# Fitting a helical minibinder to a patch on dUTPase

How does a binder grip a surface where oily side chains lie among charges and exposed backbone? This site on deoxyuridine 5'-triphosphate nucleotidohydrolase (dUTPase) spreads all three across strands and loops. An 87-residue minibinder must cover the nonpolar groups without leaving the polar ones short of partners.

Target sequence: MPCSEETPAISPSKRARPAEEGSMQLRFARLSEHATAPTRGSARAAGYDLYSAYDYTIPPMEKAVVKTDIQIALPSGCYGRVAPRSGLAAKHFIDVGAGVIDEDYRGNVGVVLFNFGKEKFEVKKGDRIAQLICERIFYPEIEEVQDLDDTERGSGGFGSTGKN

Starting binder: GPVERLAQRLASMFRALPEYLDIAERYNALFEETGDDPDEAARRLRAQDPEAGEYFQNFIRHLRRFFGYNERDLREFFRALRDRLRQ

Predicted complex (target, then binder):
């Protein structure tokens, strides 16, 4: 079993390397001086905090697209999910619109905030407004078929009283 | 479905906010009493509590835009919200 291997004599210390397939890096770049770097509260936190780049006033029953002024490169095989921070919903009735950031998206990351409260909601530059969660997904090919198999759950046409 | 997921999310938020939970429970009672009529429920709530009724009229207007003016989805949402707040 022949195996021949060259060992590099040097270690490149200043050159950025391209991300390899399957890299577990979330790369980001600032699009303006107003951006705040995404942060993680702990090494195992589910998401990275996203910060507003500007001030916003969101009237009751209205929405705003809050700019972060960052762009991101998600790890291969992941999409980015924009999710609420726990305190925002529980104090001010602010909902984060479902946000899916495709793996190849390089635009300004925006966070849609809906104000379901009775009072205006103020966002200040530098506020934490959402979190970004990198989630692994599959990219299956789509196939149209005439019929689908039945499952135990089915359409529920025989009721939901089945015992497992 | 998207309607049920929104109802689940908003029910959780209503539960976390006592003032909003109180008016949601009163609205739900009227919604049921009116035979699942969102607008009539809001009008009756407004007669009892003008601020609460106005809130729900605005909430309904927003949800209509969100659901693309699909009245079946709107009613399904309020049925789901009621059911989740009763759990």
């Amino acid at each position: 079993m022949p195996c021949s291997e060259e060992t590099p004599a040097i270690s490149p210390s200043k050159r950025a390397r391209p991300a390899e397939e399957g890299s577990m890096q979330l790369r980001f770049a600032r699009l303006s001086e107003h951006a705040t770097a995404p942060t993680r509260g702990s090494a195992r936190a589910a998401g990275y905090d996203l910060y507003s780049a500007y001030d916003y006033t969101i009237p009751p029953m209205e929405k705003a697209v809050v700019k972060t002024d960052i762009q991101i490169a998600l790890p291969s095989g992941c999409y980015g999910r924009v999710a609420p921070r726990s305190g925002l919903a529980a104090k001010h009735f602010i909902d984060v619109g479902a946000g899916v950031i495709d793996e190849d998206y390089r635009g300004n990351v925006g966070v849609v905030l809906f104000n379901f409260g009775k009072e205006k909601f103020e966002v200040k530059k530098g506020d934490r407004i959402a979190q970004l969660i990198c989630e692994r997904i599959f990219y299956p090919e789509i196939e149209e078929v005439q019929d689908l198999d039945d499952t135990e759950r089915g359409s529920g046409g025989f009721g939901s009283t089945g015992k497992n | 479905g998207p309607v049920e997921r929104l109802a689940q999310r908003l029910a959780s938020m209503f539960r976390a906010l006592p003032e909003y939970l109180d008016i949601a429970e009163r609205y739900n009672a009227l919604f049921e009493e009116t035979g699942d009529d969102p607008d009539e429920a809001a009008r009756r709530l407004r007669a009892q509590d003008p601020e609460a009724g106005e809130y729900f009229q605005n909430f309904i207007r927003h949800l209509r835009r969100f659901f693309g003016y699909n009245e079946r989805d709107l009613r399904e949402f309020f049925r789901a919200l009621r059911d989740r707040l009763r759990q």

The structures here are computed, so read every effect on binding as a prediction rather than a measurement. Each mutant is compared with the baseline, the best design so far.

## E19V/F59W

What happens with valine in binder helix 2 and tryptophan in helix 4?

Result: The pair is predicted to be very harmful. In the baseline, Glu19 forms a salt bridge with target Lys118, and Phe59 rests against target Met61 and Phe116. The mutant cannot be placed reliably, perhaps because of the lost charge, the larger ring or both.

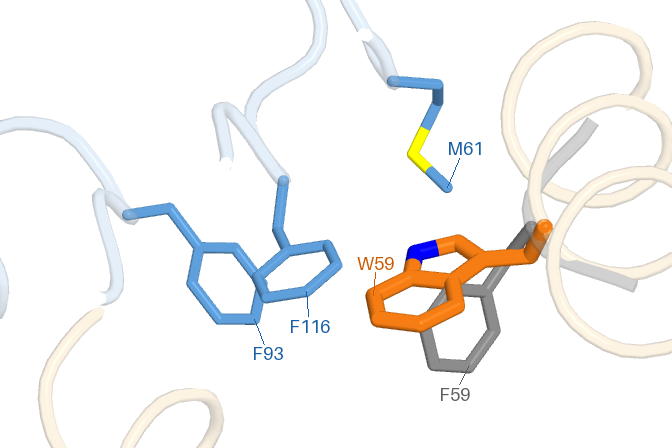
F59W beside target Met61, Phe93 and Phe116, with the old side chain gray, the new one orange and the target's residues blue. Dashes in these pictures mark polar contacts in a single prediction; a bond that most other predictions lack is treated as absent in the text.

## Y55V/N58F

Can helix 4 give up one aromatic ring and gain another?

Result: These changes are predicted to destabilize the complex severely. Binder Tyr55 touches target Met61 and Lys118 and hydrogen-bonds to the Phe116 backbone, whereas binder Asn58 only grazes Met61. Valine cannot make that bond, which may be why no convincing complex emerges.

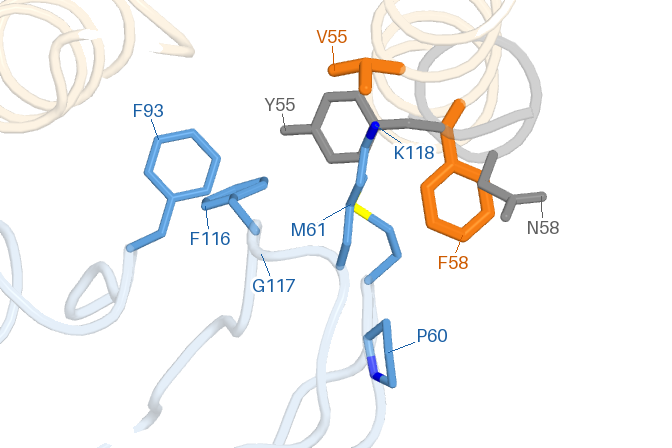
Y55V/N58F near target Met61, Phe116 and Lys118.

## Y20W

Does a larger aromatic suit helix 2?

Result: Tryptophan is predicted to be highly damaging. Binder Tyr20 lies against target Phe93, Gly117 and Lys118, hydrogen-bonding to the Lys118 backbone. The mutant's placement is uncertain, but an indole probably cannot reproduce the geometry of tyrosine's ring and hydroxyl.

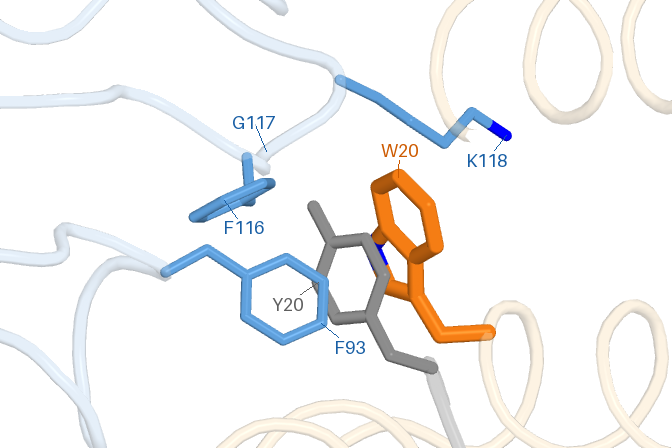
Y20W with target Phe93, Gly117 and Lys118.

## R9Q

Can neutral glutamine stand in for arginine in helix 1?

Result: The change is predicted to be very harmful. Binder Arg9 pairs with target Asp95, and the mutant finds no clear binding position. Polarity without positive charge or arginine's reach seems insufficient.

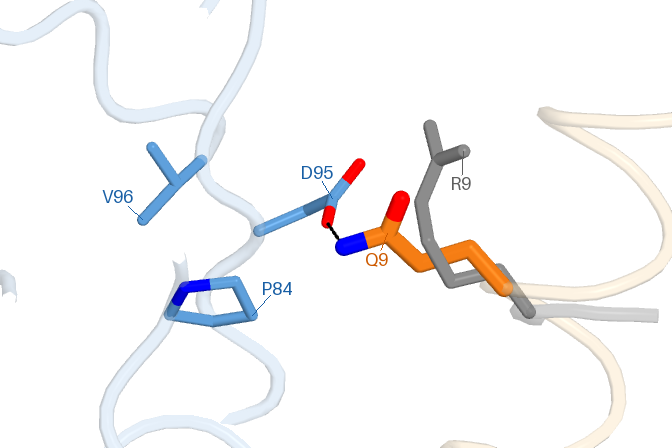
R9Q near target Asp95 and Val96.

## L10Y/F14I

What if helix 1 takes a tyrosine and an isoleucine?

Result: Together they are predicted to destabilize the complex greatly. Binder Leu10 meets target Phe116, and binder Phe14 meets target Phe93. Tyrosine might crowd the interface, or beta-branched isoleucine fit poorly, but there is no dependable model to separate these explanations.

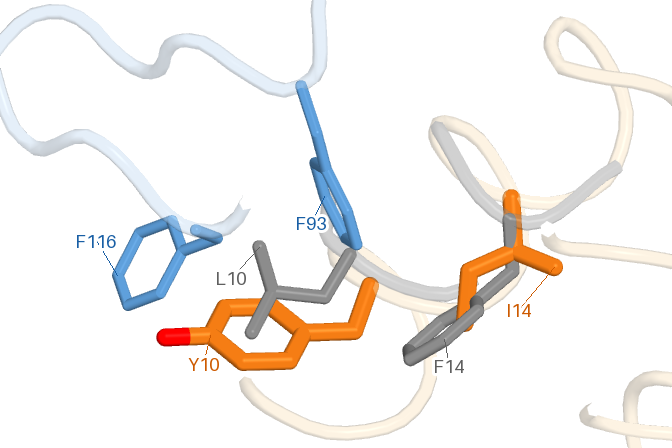
L10Y/F14I beside target Phe93 and Phe116.

## F14R/R65D

How does the binder fare with a new charge in helix 1 and a reversed one in helix 4?

Result: This combination is predicted to be severely damaging. Binder Phe14 contacts target Phe93, while binder Arg65 just brushes target Met61. The mutant has no settled orientation. Putting charge into nonpolar packing may be costly, though either change could be responsible.

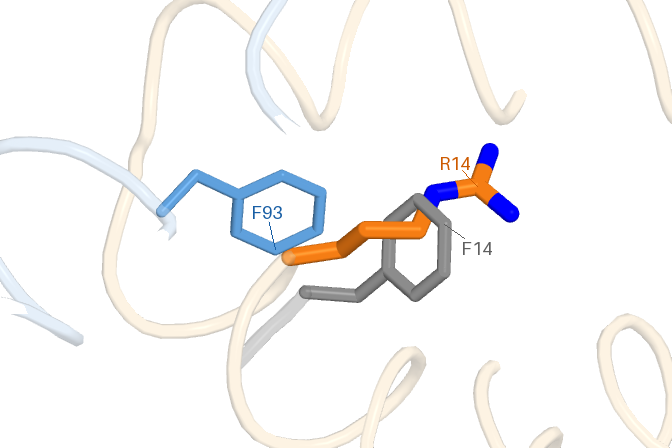
F14R next to target Phe93.

## Y20V

Would a small hydrophobic residue serve in helix 2?

Result: Valine is predicted to be very harmful, and its contacts remain unresolved. It lacks both the ring that covers target Phe93 and a hydroxyl for the Lys118 backbone. Taken with tryptophan, this suggests that tyrosine's particular shape and bonding matter.

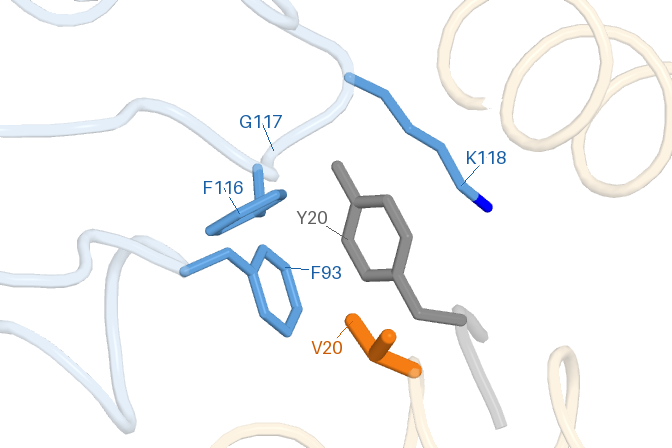
Y20V with target Phe93, Gly117 and Lys118.

## F59I

Can isoleucine replace phenylalanine in helix 4?

Result: The swap is predicted to destabilize the complex sharply. No trustworthy arrangement replaces the packing of binder Phe59 against target Met61 and Phe116. A flat ring may fill this space better than a branched chain.

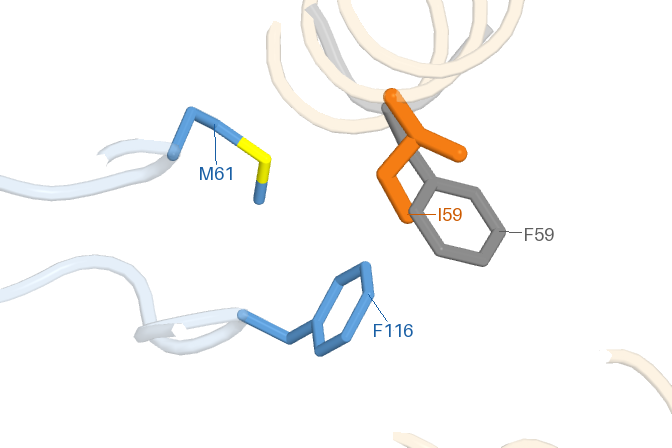
F59I beside target Met61 and Phe116.

## F14L/H62M

What about leucine in helix 1 with methionine in helix 4?

Result: The pair is predicted to be helpful, and both changes enter the baseline. Leu14 keeps the contact with target Phe93. Where His62 touched target Phe114 and Phe116, Met62 also reaches Met61 and Glu62. Binder Arg65 gains a salt bridge to target Glu62 and binder Phe66 meets target Phe114, while binder Met13 leaves target Ile94. Flexible, nonpolar methionine may follow this surface better, but neither change is tested alone.

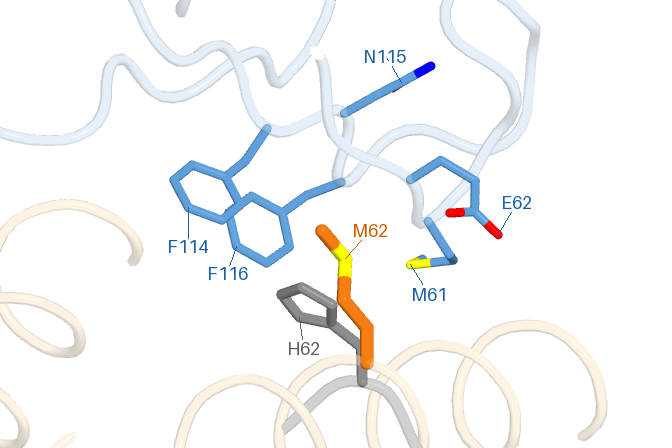
H62M among target Met61, Glu62, Phe114 and Phe116.

## F59L

Does leucine, which favors helices, work at binder position 59?

Result: It is predicted to be highly damaging. Leu59 still touches target Met61 and Phe116. Binder Met13 and Asn58 gain contacts with Phe116 and Met61 respectively, while binder Leu17 loses target Ala90 and Lys91. These shifts do not readily explain so large a penalty, although both aliphatic replacements suggest that the ring matters.

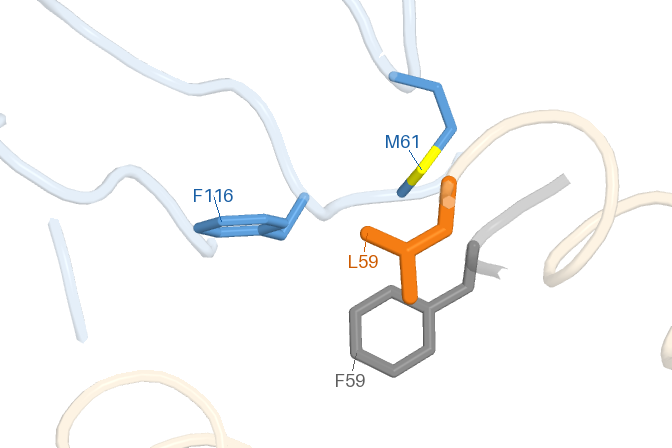
F59L beside target Met61 and Phe116.

## Y20W on the F14L/H62M baseline

Does tryptophan behave differently in this background?

Result: Again it is predicted to be very harmful. With no credible bound arrangement, the carried changes apparently cannot compensate for losing Tyr20's fit against target Phe93 and Lys118.

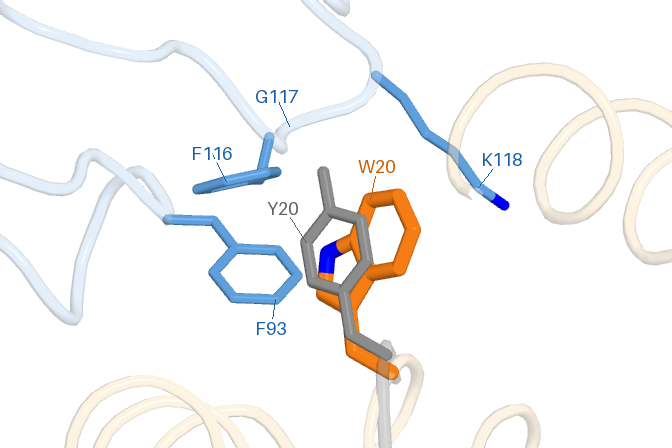
Y20W near target Phe93, Gly117 and Lys118.

## M13R

Can helix 1 accept arginine in place of methionine?

Result: Arginine is predicted to stabilize the complex and joins the baseline. Met13 lay against target Ala89, Phe93 and Asp95. Arg13 retains Phe93 and hydrogen-bonds to the backbone of target Ala89 and His92, so its carbon stem and polar tip plausibly both find partners. Binder Leu10, Asn58 and Met62 pick up target Asp95, Met61 and Asn115 respectively. Meanwhile, binder Leu17 loses target Ala90, and binder Arg65 loses its salt bridge.

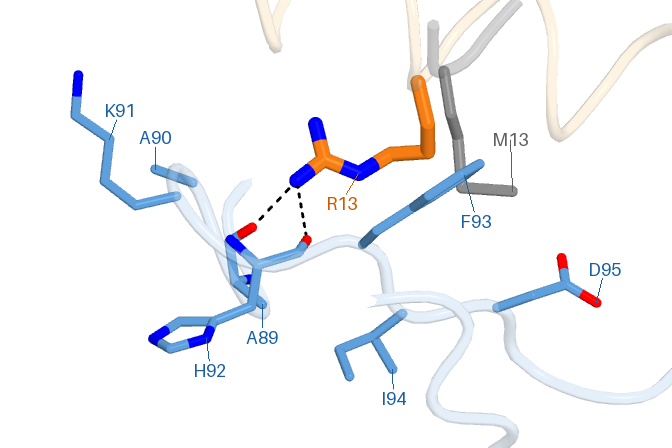
M13R with target Ala89, His92, Phe93 and Asp95.

## Y55T

Is threonine's hydroxyl a substitute for tyrosine's in helix 4?

Result: The change is predicted to be severely damaging, leaving the binding mode unclear. Threonine is probably too short to span target Met61 and Lys118 and reach the Phe116 backbone, a limitation valine would share.

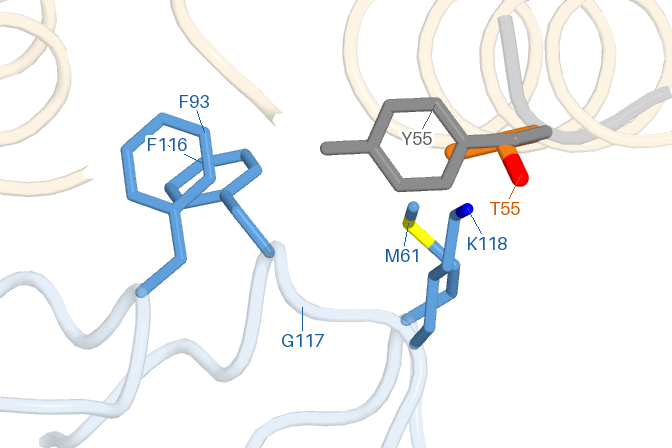
Y55T overlaid on the baseline's pose, near target Met61, Phe116 and Lys118.

## E51D

What follows from shortening an acidic side chain in helix 4?

Result: Aspartate is predicted to be advantageous and is carried forward. Baseline Glu51 forms a salt bridge with target Lys118, yet Asp51 makes no lasting contact with the target. The contacts do not explain this gain.

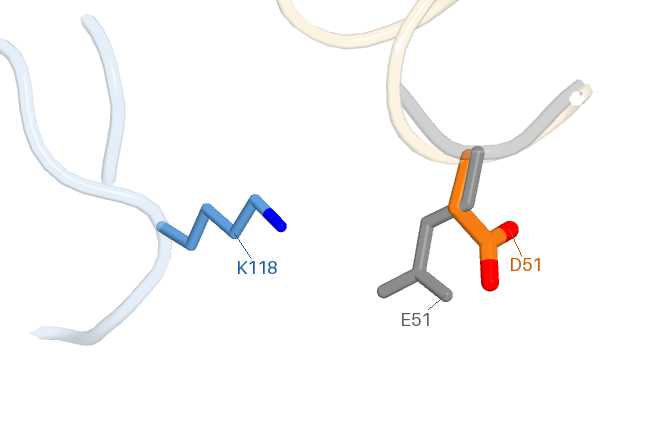
E51D near target Lys118.

## R9E/F67Y

What if a charge flips in helix 1 while helix 4 gains a hydroxyl?

Result: The pair is predicted to destabilize the complex greatly, and no reliable pose is found. Glutamate would likely repel target Asp95, Arg9's partner, consistent with the need for positive charge that R9Q suggests. Altering binder Phe67, which contacts target Phe114 and Phe116, may also contribute.

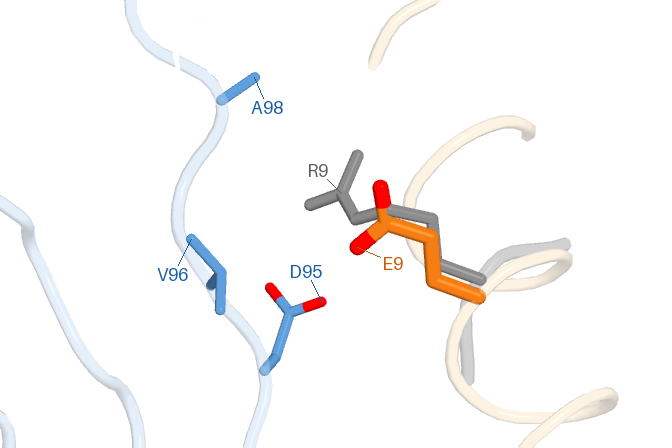
R9E overlaid on the baseline's pose, near target Asp95 and Val96.

## M13R/F14L/E51D/H62M

The best design overall carries these four changes, which together are predicted to stabilize the complex greatly relative to the start.

Final binder: GPVERLAQRLASRLRALPEYLDIAERYNALFEETGDDPDEAARRLRAQDPDAGEYFQNFIRMLRRFFGYNERDLREFFRALRDRLRQ

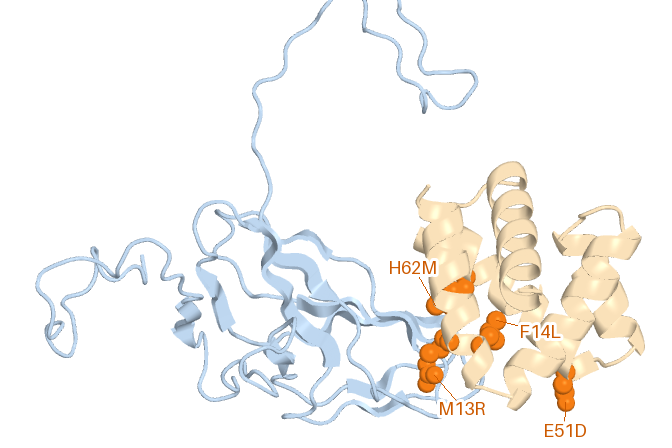
The final complex, with the target pale blue, the binder pale orange and the changed side chains as orange spheres.

## What this target wants

The predictions favor a nonpolar cover over target Phe93, Phe114, Phe116 and Met61. Binder leucines 10, 14 and 17 surround Phe93, while binder Phe59, Met62, Phe66 and Phe67 cover the rest.

They also favor side chains that pack while bonding to the target's backbone: arginine at binder position 13 and tyrosines at 20 and 55. Binder Arg9, Glu19 and Arg65 complement target Asp95, Lys118 and Glu62 in the final model, with the clearest support for Arg9. Not every salt bridge needs keeping, as aspartate at binder position 51 shows.

The predictions argue against removing the binder's positive charge at 9, replacing Tyr20, shortening Tyr55 or trading Phe59 for a branched aliphatic residue.